Scientist: The target is a DNA-binding protein, or possibly one domain of it: MADKEEKLMTLKEVAEYLRLDEHTVYRMARKGKIPAFKIAGQWRFKKELIEKWLEQKIKSEAINDTNEEKK

The starting antibody Fv, numbered sequentially along each chain, is: VH: EVQLVESGGGLVQPGGSLRLSCAASGFTFSSYHMHWVRQAPGKGLEWVASINLNSGSTSYADSVKGRFTISADTSKNTAYLQMNSLRAEDTAVYYCARMPYEVLKRNYKAYWGQGTLVTVSS VL: DIQMTQSPSSLSASVGDRVTITCRASQSILFYLAWYQQKPGKAPKLLIYSYAILASGVPSRFSGSRSGTDFTLTISSLQPEDFATYYCQQQYSSPYTFGQGTKVEIK

Predicted starting complex, target first:
């Protein structure tokens, strides 16, 4: 019952929340690189899991010491 | 390399207008926000306006809404701040800055211009 | 509007000291916080974005952390070139407000 009170996000909502392209979020979900559920053929996301995942990615990027722009 | 160069500052009477320009070189407009930030003499930083260079979406500080307009011309790699109905409290050094759009952009470099002084006084 | 309350307003420290500066948001800004360094007569310089990611070219002695709406900038070993005023800015929602600044003086 507690899990049913959590708001599930759509792929579009996650893309807006993370300021990422929808195609990028779709690829990550399909490849299992972002916490995602497939319900009735559609991707759904738990907001709390997305926030934890994002913070872990931010911390990982924070320790990556690259001083060059790649282009 | 990447540079931002502001121009258009100067002395203007209250009620007057100025148009600031921020000429960018060394990068292609993409997933960036451009911002105008001002700093009154001896004071801290105050955000003024921003434009999302992808979508064209704009936003403004309450203190300048209806008086200032931010815009960009991507063919000229230039952002603008049109300032109308200027007041004494608008006196500041105005900076333009490039800031990231995405949360996880790697190897991001921010760029700020040198600033251009706007003095609003009788 | 989201208010960003920075503390302390100023501090004095010796070369080699560990320095911390805090910034509190009046409401959730998720992870959208930047830290800037500004030296007298110069434009601000981005140090950290997304509360913890170092901007390109920023020395590793700078780090950022978050606990809820409380954000911290840490300089692990203060250097003479770190004399400056530091600002936080929330980049979550307009107006994208700055903190009031923290002046760091080196003795």

Colleague: Every structure and effect here comes from a computed prediction, not a measurement.

Scientist: Is VL Y92F good or bad for binding?

Colleague: Good, by the prediction, and this variant becomes the current lead. This CDR-L3 residue hydrogen-bonds to target R19 through its backbone both before and after, so the contacts don't explain why removing the hydroxyl helps.

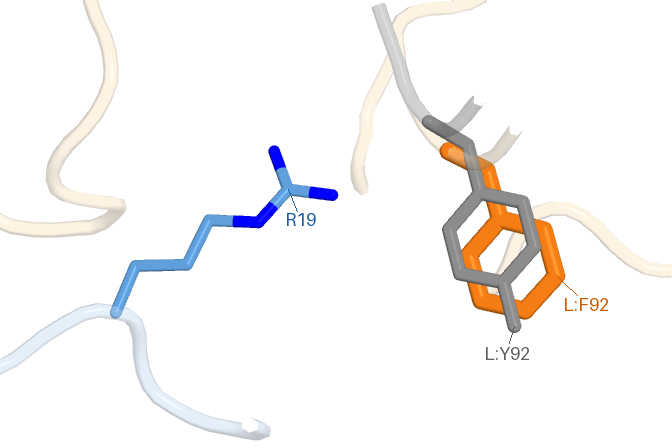
VL Y92F beside target R19, with the old side chain gray, the new one orange and target residues blue. Each close-up shows one of several predicted models, with close polar atoms joined by dashes; the discussion ignores those that don't recur across predictions.

Scientist: Would VL L30S be expected to raise or lower binding?

Colleague: Probably neither, so leucine stays. In CDR-L1 it rests against target Y17. Serine keeps that contact and adds a hydrogen bond, perhaps making up for its smaller nonpolar surface.

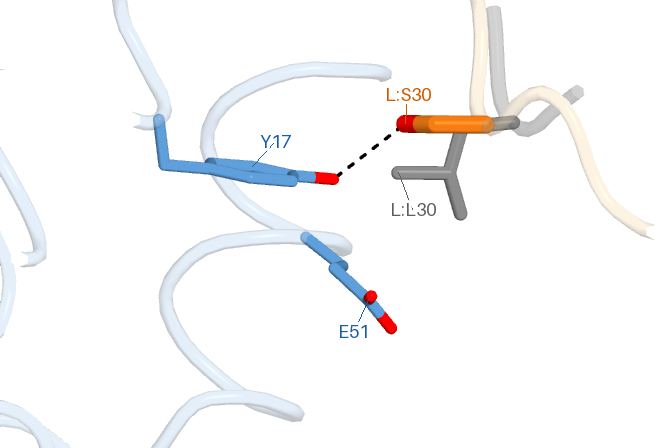
VL L30S with target Y17 and E51.

Scientist: Is VL A52Y a favorable substitution?

Colleague: No, it is predicted to be strongly unfavorable. The CDR-L2 alanine just grazes target I58 and A62, and with tyrosine the complex has no reliable arrangement. The ring may be too large to sit beside that helix.

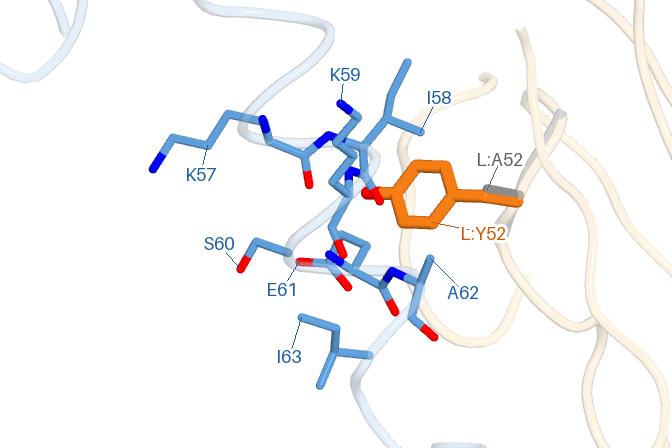
VL A52Y laid onto the earlier design's pose, beside target K57 through I63.

Scientist: Suppose we swap in VL A52V. Is that an upgrade?

Colleague: No, a predicted downgrade. Valine packs against target A62, but neighboring VL Y51 loses its packing on target I58. Even modest extra bulk seems to disturb how the loop sits, and alanine stays.

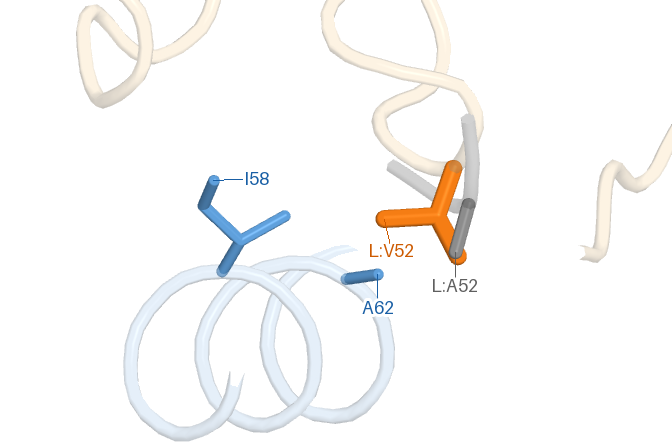
VL A52V with target I58 and A62.

Scientist: With VL Y32R and VL S56I, how does the binder compare with the current lead?

Colleague: Its computed binding is far worse. VL Y32 lies against target R19 and hydrogen-bonds to the backbone of target Y17, while VL S56 has no lasting contact. The variant can't be placed with confidence. Putting one arginine beside another could be costly, though the two substitutions aren't separated.

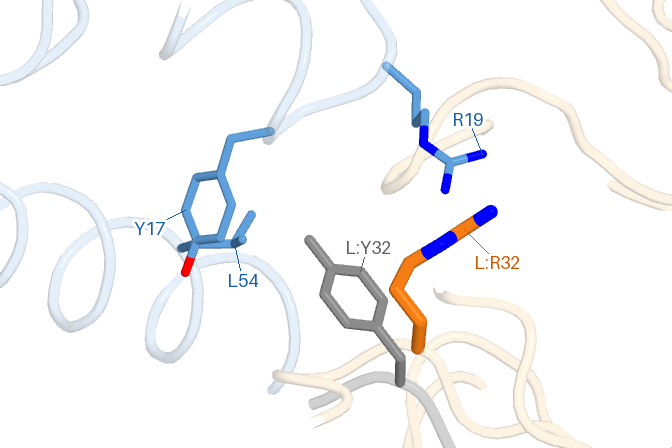
VL Y32R with target Y17, R19 and L54.

Scientist: Is the binder improved by VL Y32W with VL S50I?

Colleague: It appears not; predicted binding worsens. Tryptophan enlarges the ring next to target R19, and isoleucine enlarges a small CDR-L2 residue already against target I58. Either might crowd the interface, but the new contacts are too uncertain to tell.

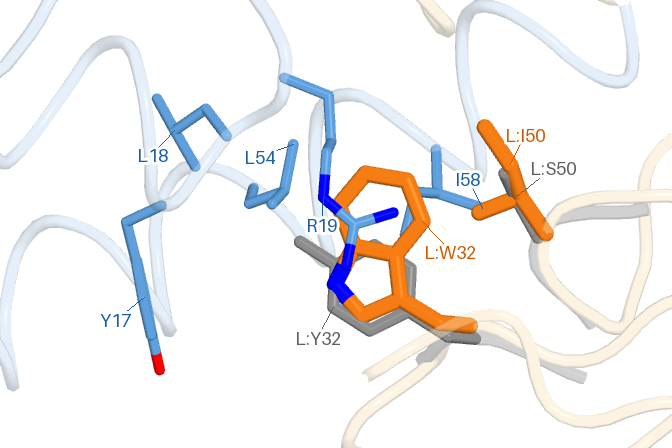
VL Y32W and VL S50I with target Y17, L18, R19, L54 and I58.

Scientist: VH Y101W together with VL I53Y: good or bad?

Colleague: Good, as modelled, and both join the current lead. At VH 101, in CDR-H3, tryptophan lies against target R19 as tyrosine does. VL Y53 keeps isoleucine's packing on target I58 and E61, reaches target A62 and hydrogen-bonds to that E61. Elsewhere, VH V103 gains packing on target L18 and VL S60 a hydrogen bond to target E69, while VL Y51 lets go of target E55. Tyrosine plausibly suits a helix face that is part nonpolar and part acidic, but the gain belongs to the pair.

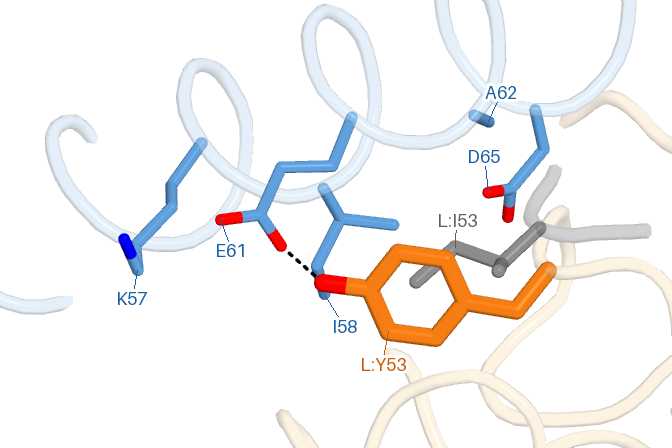
VL I53Y with target K57, I58, E61, A62 and D65.

Scientist: Should VH R106F with VH N107D raise or lower binding?

Colleague: Lower it sharply, by the prediction. VH R106 forms salt bridges with target E61 and D65, and also packs against that glutamate and bonds to its backbone. VH N107 has no steady partner. No dependable pose emerges, but removing a positive charge and adding a negative one probably suits this acidic patch poorly.

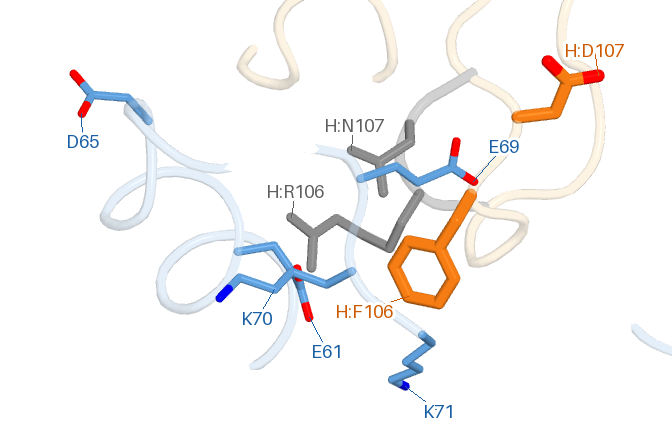
VH R106F and VH N107D with target E61, D65, E69, K70 and K71.

Scientist: Would you call VL Y53E favorable?

Colleague: No, the prediction is very unfavorable, with no trustworthy placement of the binder. The ring covering target I58, E61 and A62 is gone, and its acidic replacement is likely repelled by target E61.

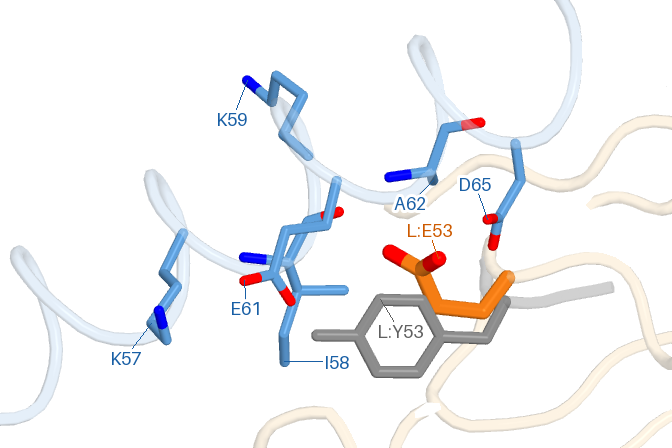
VL Y53E laid onto the earlier design's pose, near target I58, E61, A62 and D65.

Scientist: Would swapping in VH L104F be an upgrade?

Colleague: No, a large computed downgrade. This CDR-H3 leucine nestles against target W53, L54, K57 and I58. Where phenylalanine would sit is unresolved. Both are hydrophobic, so the trouble may be the ring's size and rigid shape.

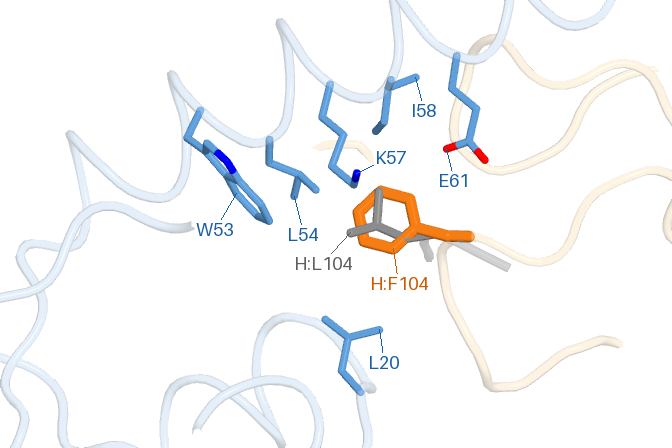
VH L104F with target L20, W53, L54, K57, I58 and E61.

Scientist: After VL S50T and VL Y53K, how does binding compare?

Colleague: It is predicted to be worse than the current lead's. Threonine packs against target I58, which serine only brushes in this lead. Lysine makes a salt bridge with target E61 but gives up tyrosine's broad packing.

CDR-H3 contacts change too. VH V103 trades packing on target L18 for a backbone bond with target R19, and VH E102 bonds to the backbone of target D21, bringing like charges close. VH R106 stops packing on target E61, and VL S60 loses its bond to target E69. A charge pair seems not to replace the ring, although threonine may share the blame.

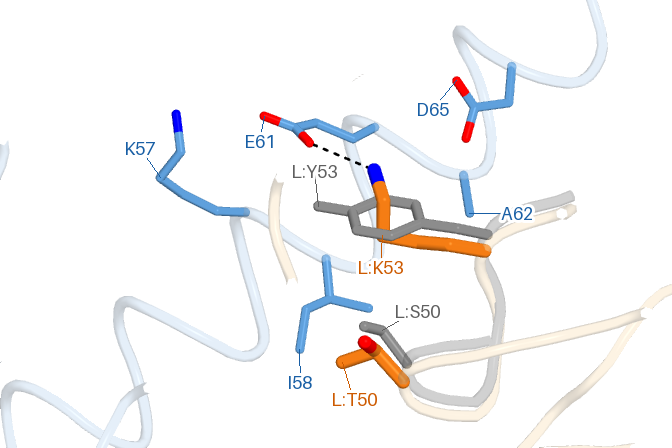
VL S50T and VL Y53K with target K57, I58, E61, A62 and D65.

Scientist: Do VL A52M and VL F92K improve the binder?

Colleague: Apparently not; modelled binding falls steeply. Methionine reaches target I58 and K59, but VL Y53 switches its hydrogen bond from target E61 to the backbone of target I58. VH V103 loses target L18, and VL S60 loses target E69. Lysine keeps the backbone bond to target R19 while placing positive charge near it. Bulk at the first site or charge at the second could be responsible.

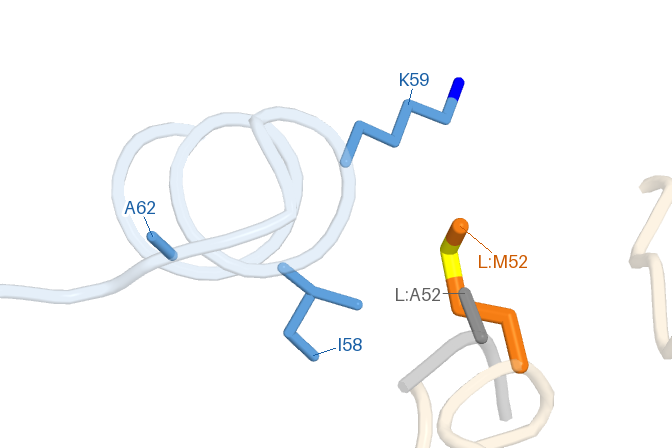
VL A52M with target I58, K59 and A62.

Scientist: Is VH W101G with VL F92D good or bad?

Colleague: Very bad, in the prediction, and the binding geometry is uncertain. Glycine removes the ring lying against target R19 and may loosen CDR-H3. Aspartate could in principle keep the backbone bond to that arginine and attract its charge, yet the pair still loses.

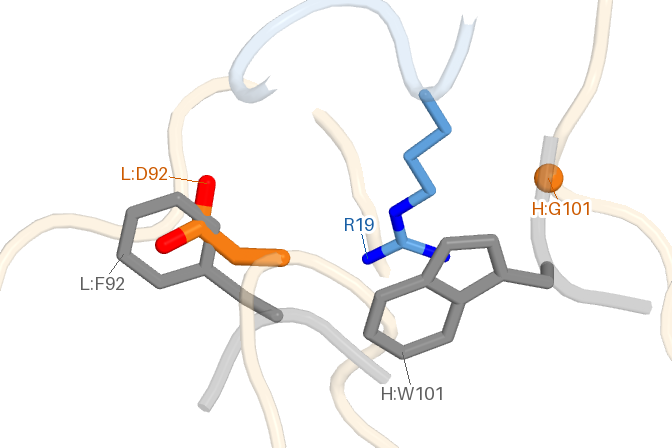
VH W101G and VL F92D with target R19.

Scientist: Would VL Y51R with VL Y53F raise or lower binding?

Colleague: It is expected to lower it greatly. Arginine replaces a ring resting on target I58, and phenylalanine lacks the hydroxyl for bonding to target E61. With no convincing pose and both substitutions present, I can't say which matters more.

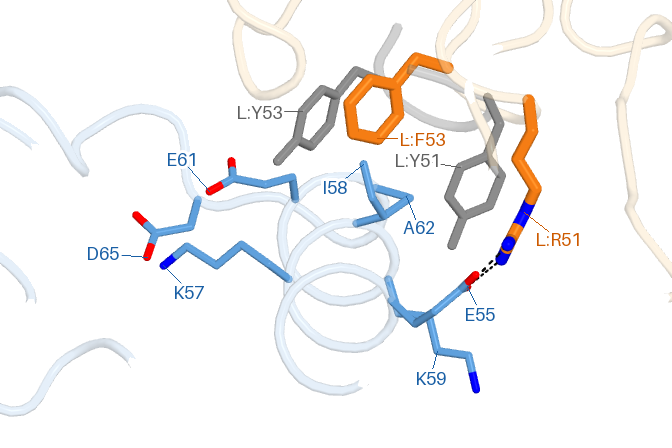
VL Y51R and VL Y53F near target E55, I58, K59, E61 and A62.

Scientist: Is the combination of VH R106Y and VL F92Q favorable?

Colleague: No, it is computed to be unfavorable. Glutamine preserves the backbone bond to target R19, and VH E102 gains packing there. The tyrosine, however, finds no stable contact, so the salt bridges to target E61 and D65 vanish. That loss is a plausible cause, though it isn't isolated.

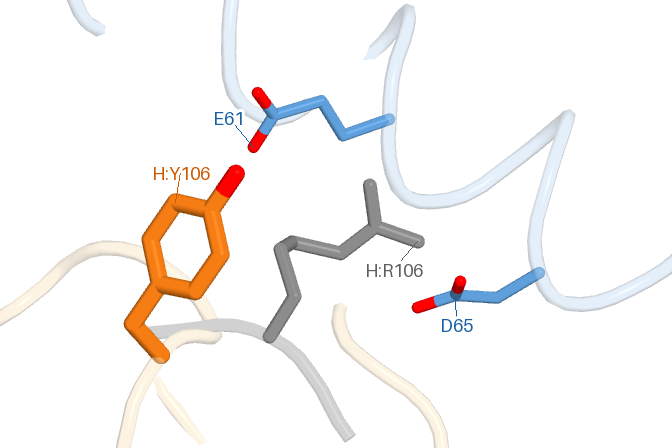
VH R106Y with target E61 and D65.

Scientist: Suppose VH V103I and VL Y32F go in together. An upgrade?

Colleague: Yes, a predicted upgrade, and both enter the current lead. Valine packs on target L18 and L54, whereas isoleucine meets target L20, L54 and I58 and makes a backbone-to-backbone hydrogen bond with target R19. Phenylalanine gives up the bond to target Y17 but lies against target L18 as well as R19.

VH R106 loses its packing on target E61, VL S60 loses a hydrogen bond to target E69, and VH E102 approaches the like-charged target D21. The pair's wider nonpolar contact may outweigh those costs.

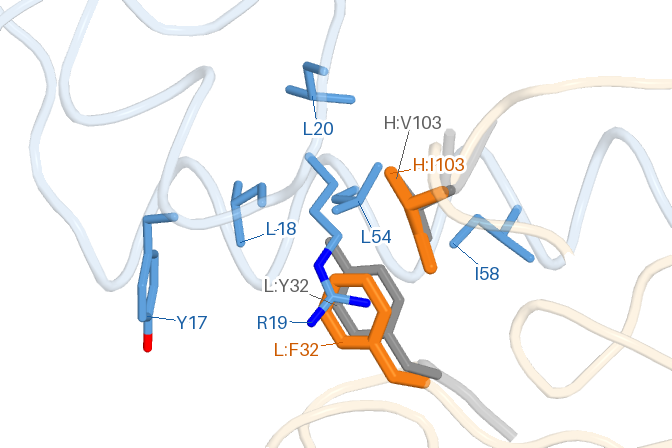
VH V103I and VL Y32F with target Y17 through L20, L54 and I58.

Scientist: Is that binder improved by VL F32E with VL Y53M?

Colleague: It appears not; predicted binding is much worse, with no clear pose. Glutamate might pair with target R19 but is a poor partner for target L18, and methionine can't reproduce tyrosine's hydrogen bond to target E61. Losing either ring could account for it.

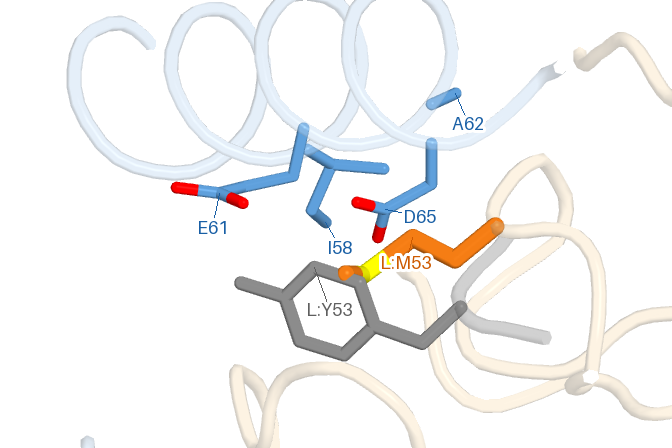
VL Y53M with target I58, E61, A62 and D65.

Scientist: Which design comes out best overall?

Colleague: The one carrying VH Y101W and V103I with VL Y32F, I53Y and Y92F. Its predicted binding is far better than the starting design's, with moderate confidence in the interface. Its sequence is: VH: EVQLVESGGGLVQPGGSLRLSCAASGFTFSSYHMHWVRQAPGKGLEWVASINLNSGSTSYADSVKGRFTISADTSKNTAYLQMNSLRAEDTAVYYCARMPWEILKRNYKAYWGQGTLVTVSS VL: DIQMTQSPSSLSASVGDRVTITCRASQSILFFLAWYQQKPGKAPKLLIYSYAYLASGVPSRFSGSRSGTDFTLTISSLQPEDFATYYCQQQFSSPYTFGQGTKVEIK

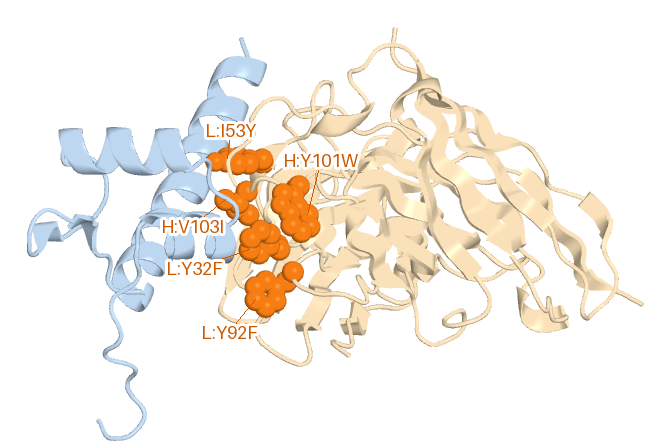
The whole final complex, with the target pale blue, the binder pale orange and side chains that differ from the start as orange spheres.

Scientist: So what does this target want from a binder?

Colleague: The predictions favor a hydrophobic center, with VH I103, VH L104 and VL F31 covering target L54 and I58. They favor aromatic rings against target R19, from VH W101 and VL F32, along with backbone hydrogen bonds from VH I103, VL Q91 and VL F92. The acidic residues of the target helix call for polar partners: VH R106 for target E61 and D65, VL R66 for target E55, and tyrosine at VL 53, which both packs and hydrogen-bonds.

They disfavor enlarging VL A52, phenylalanine at VH 104 and glutamate at VL 53. Less certainly, because those substitutions come in pairs, they also disfavor losing the charge at VH 106, removing the ring at VH 101, or placing charges at VL 32, 51 or 92.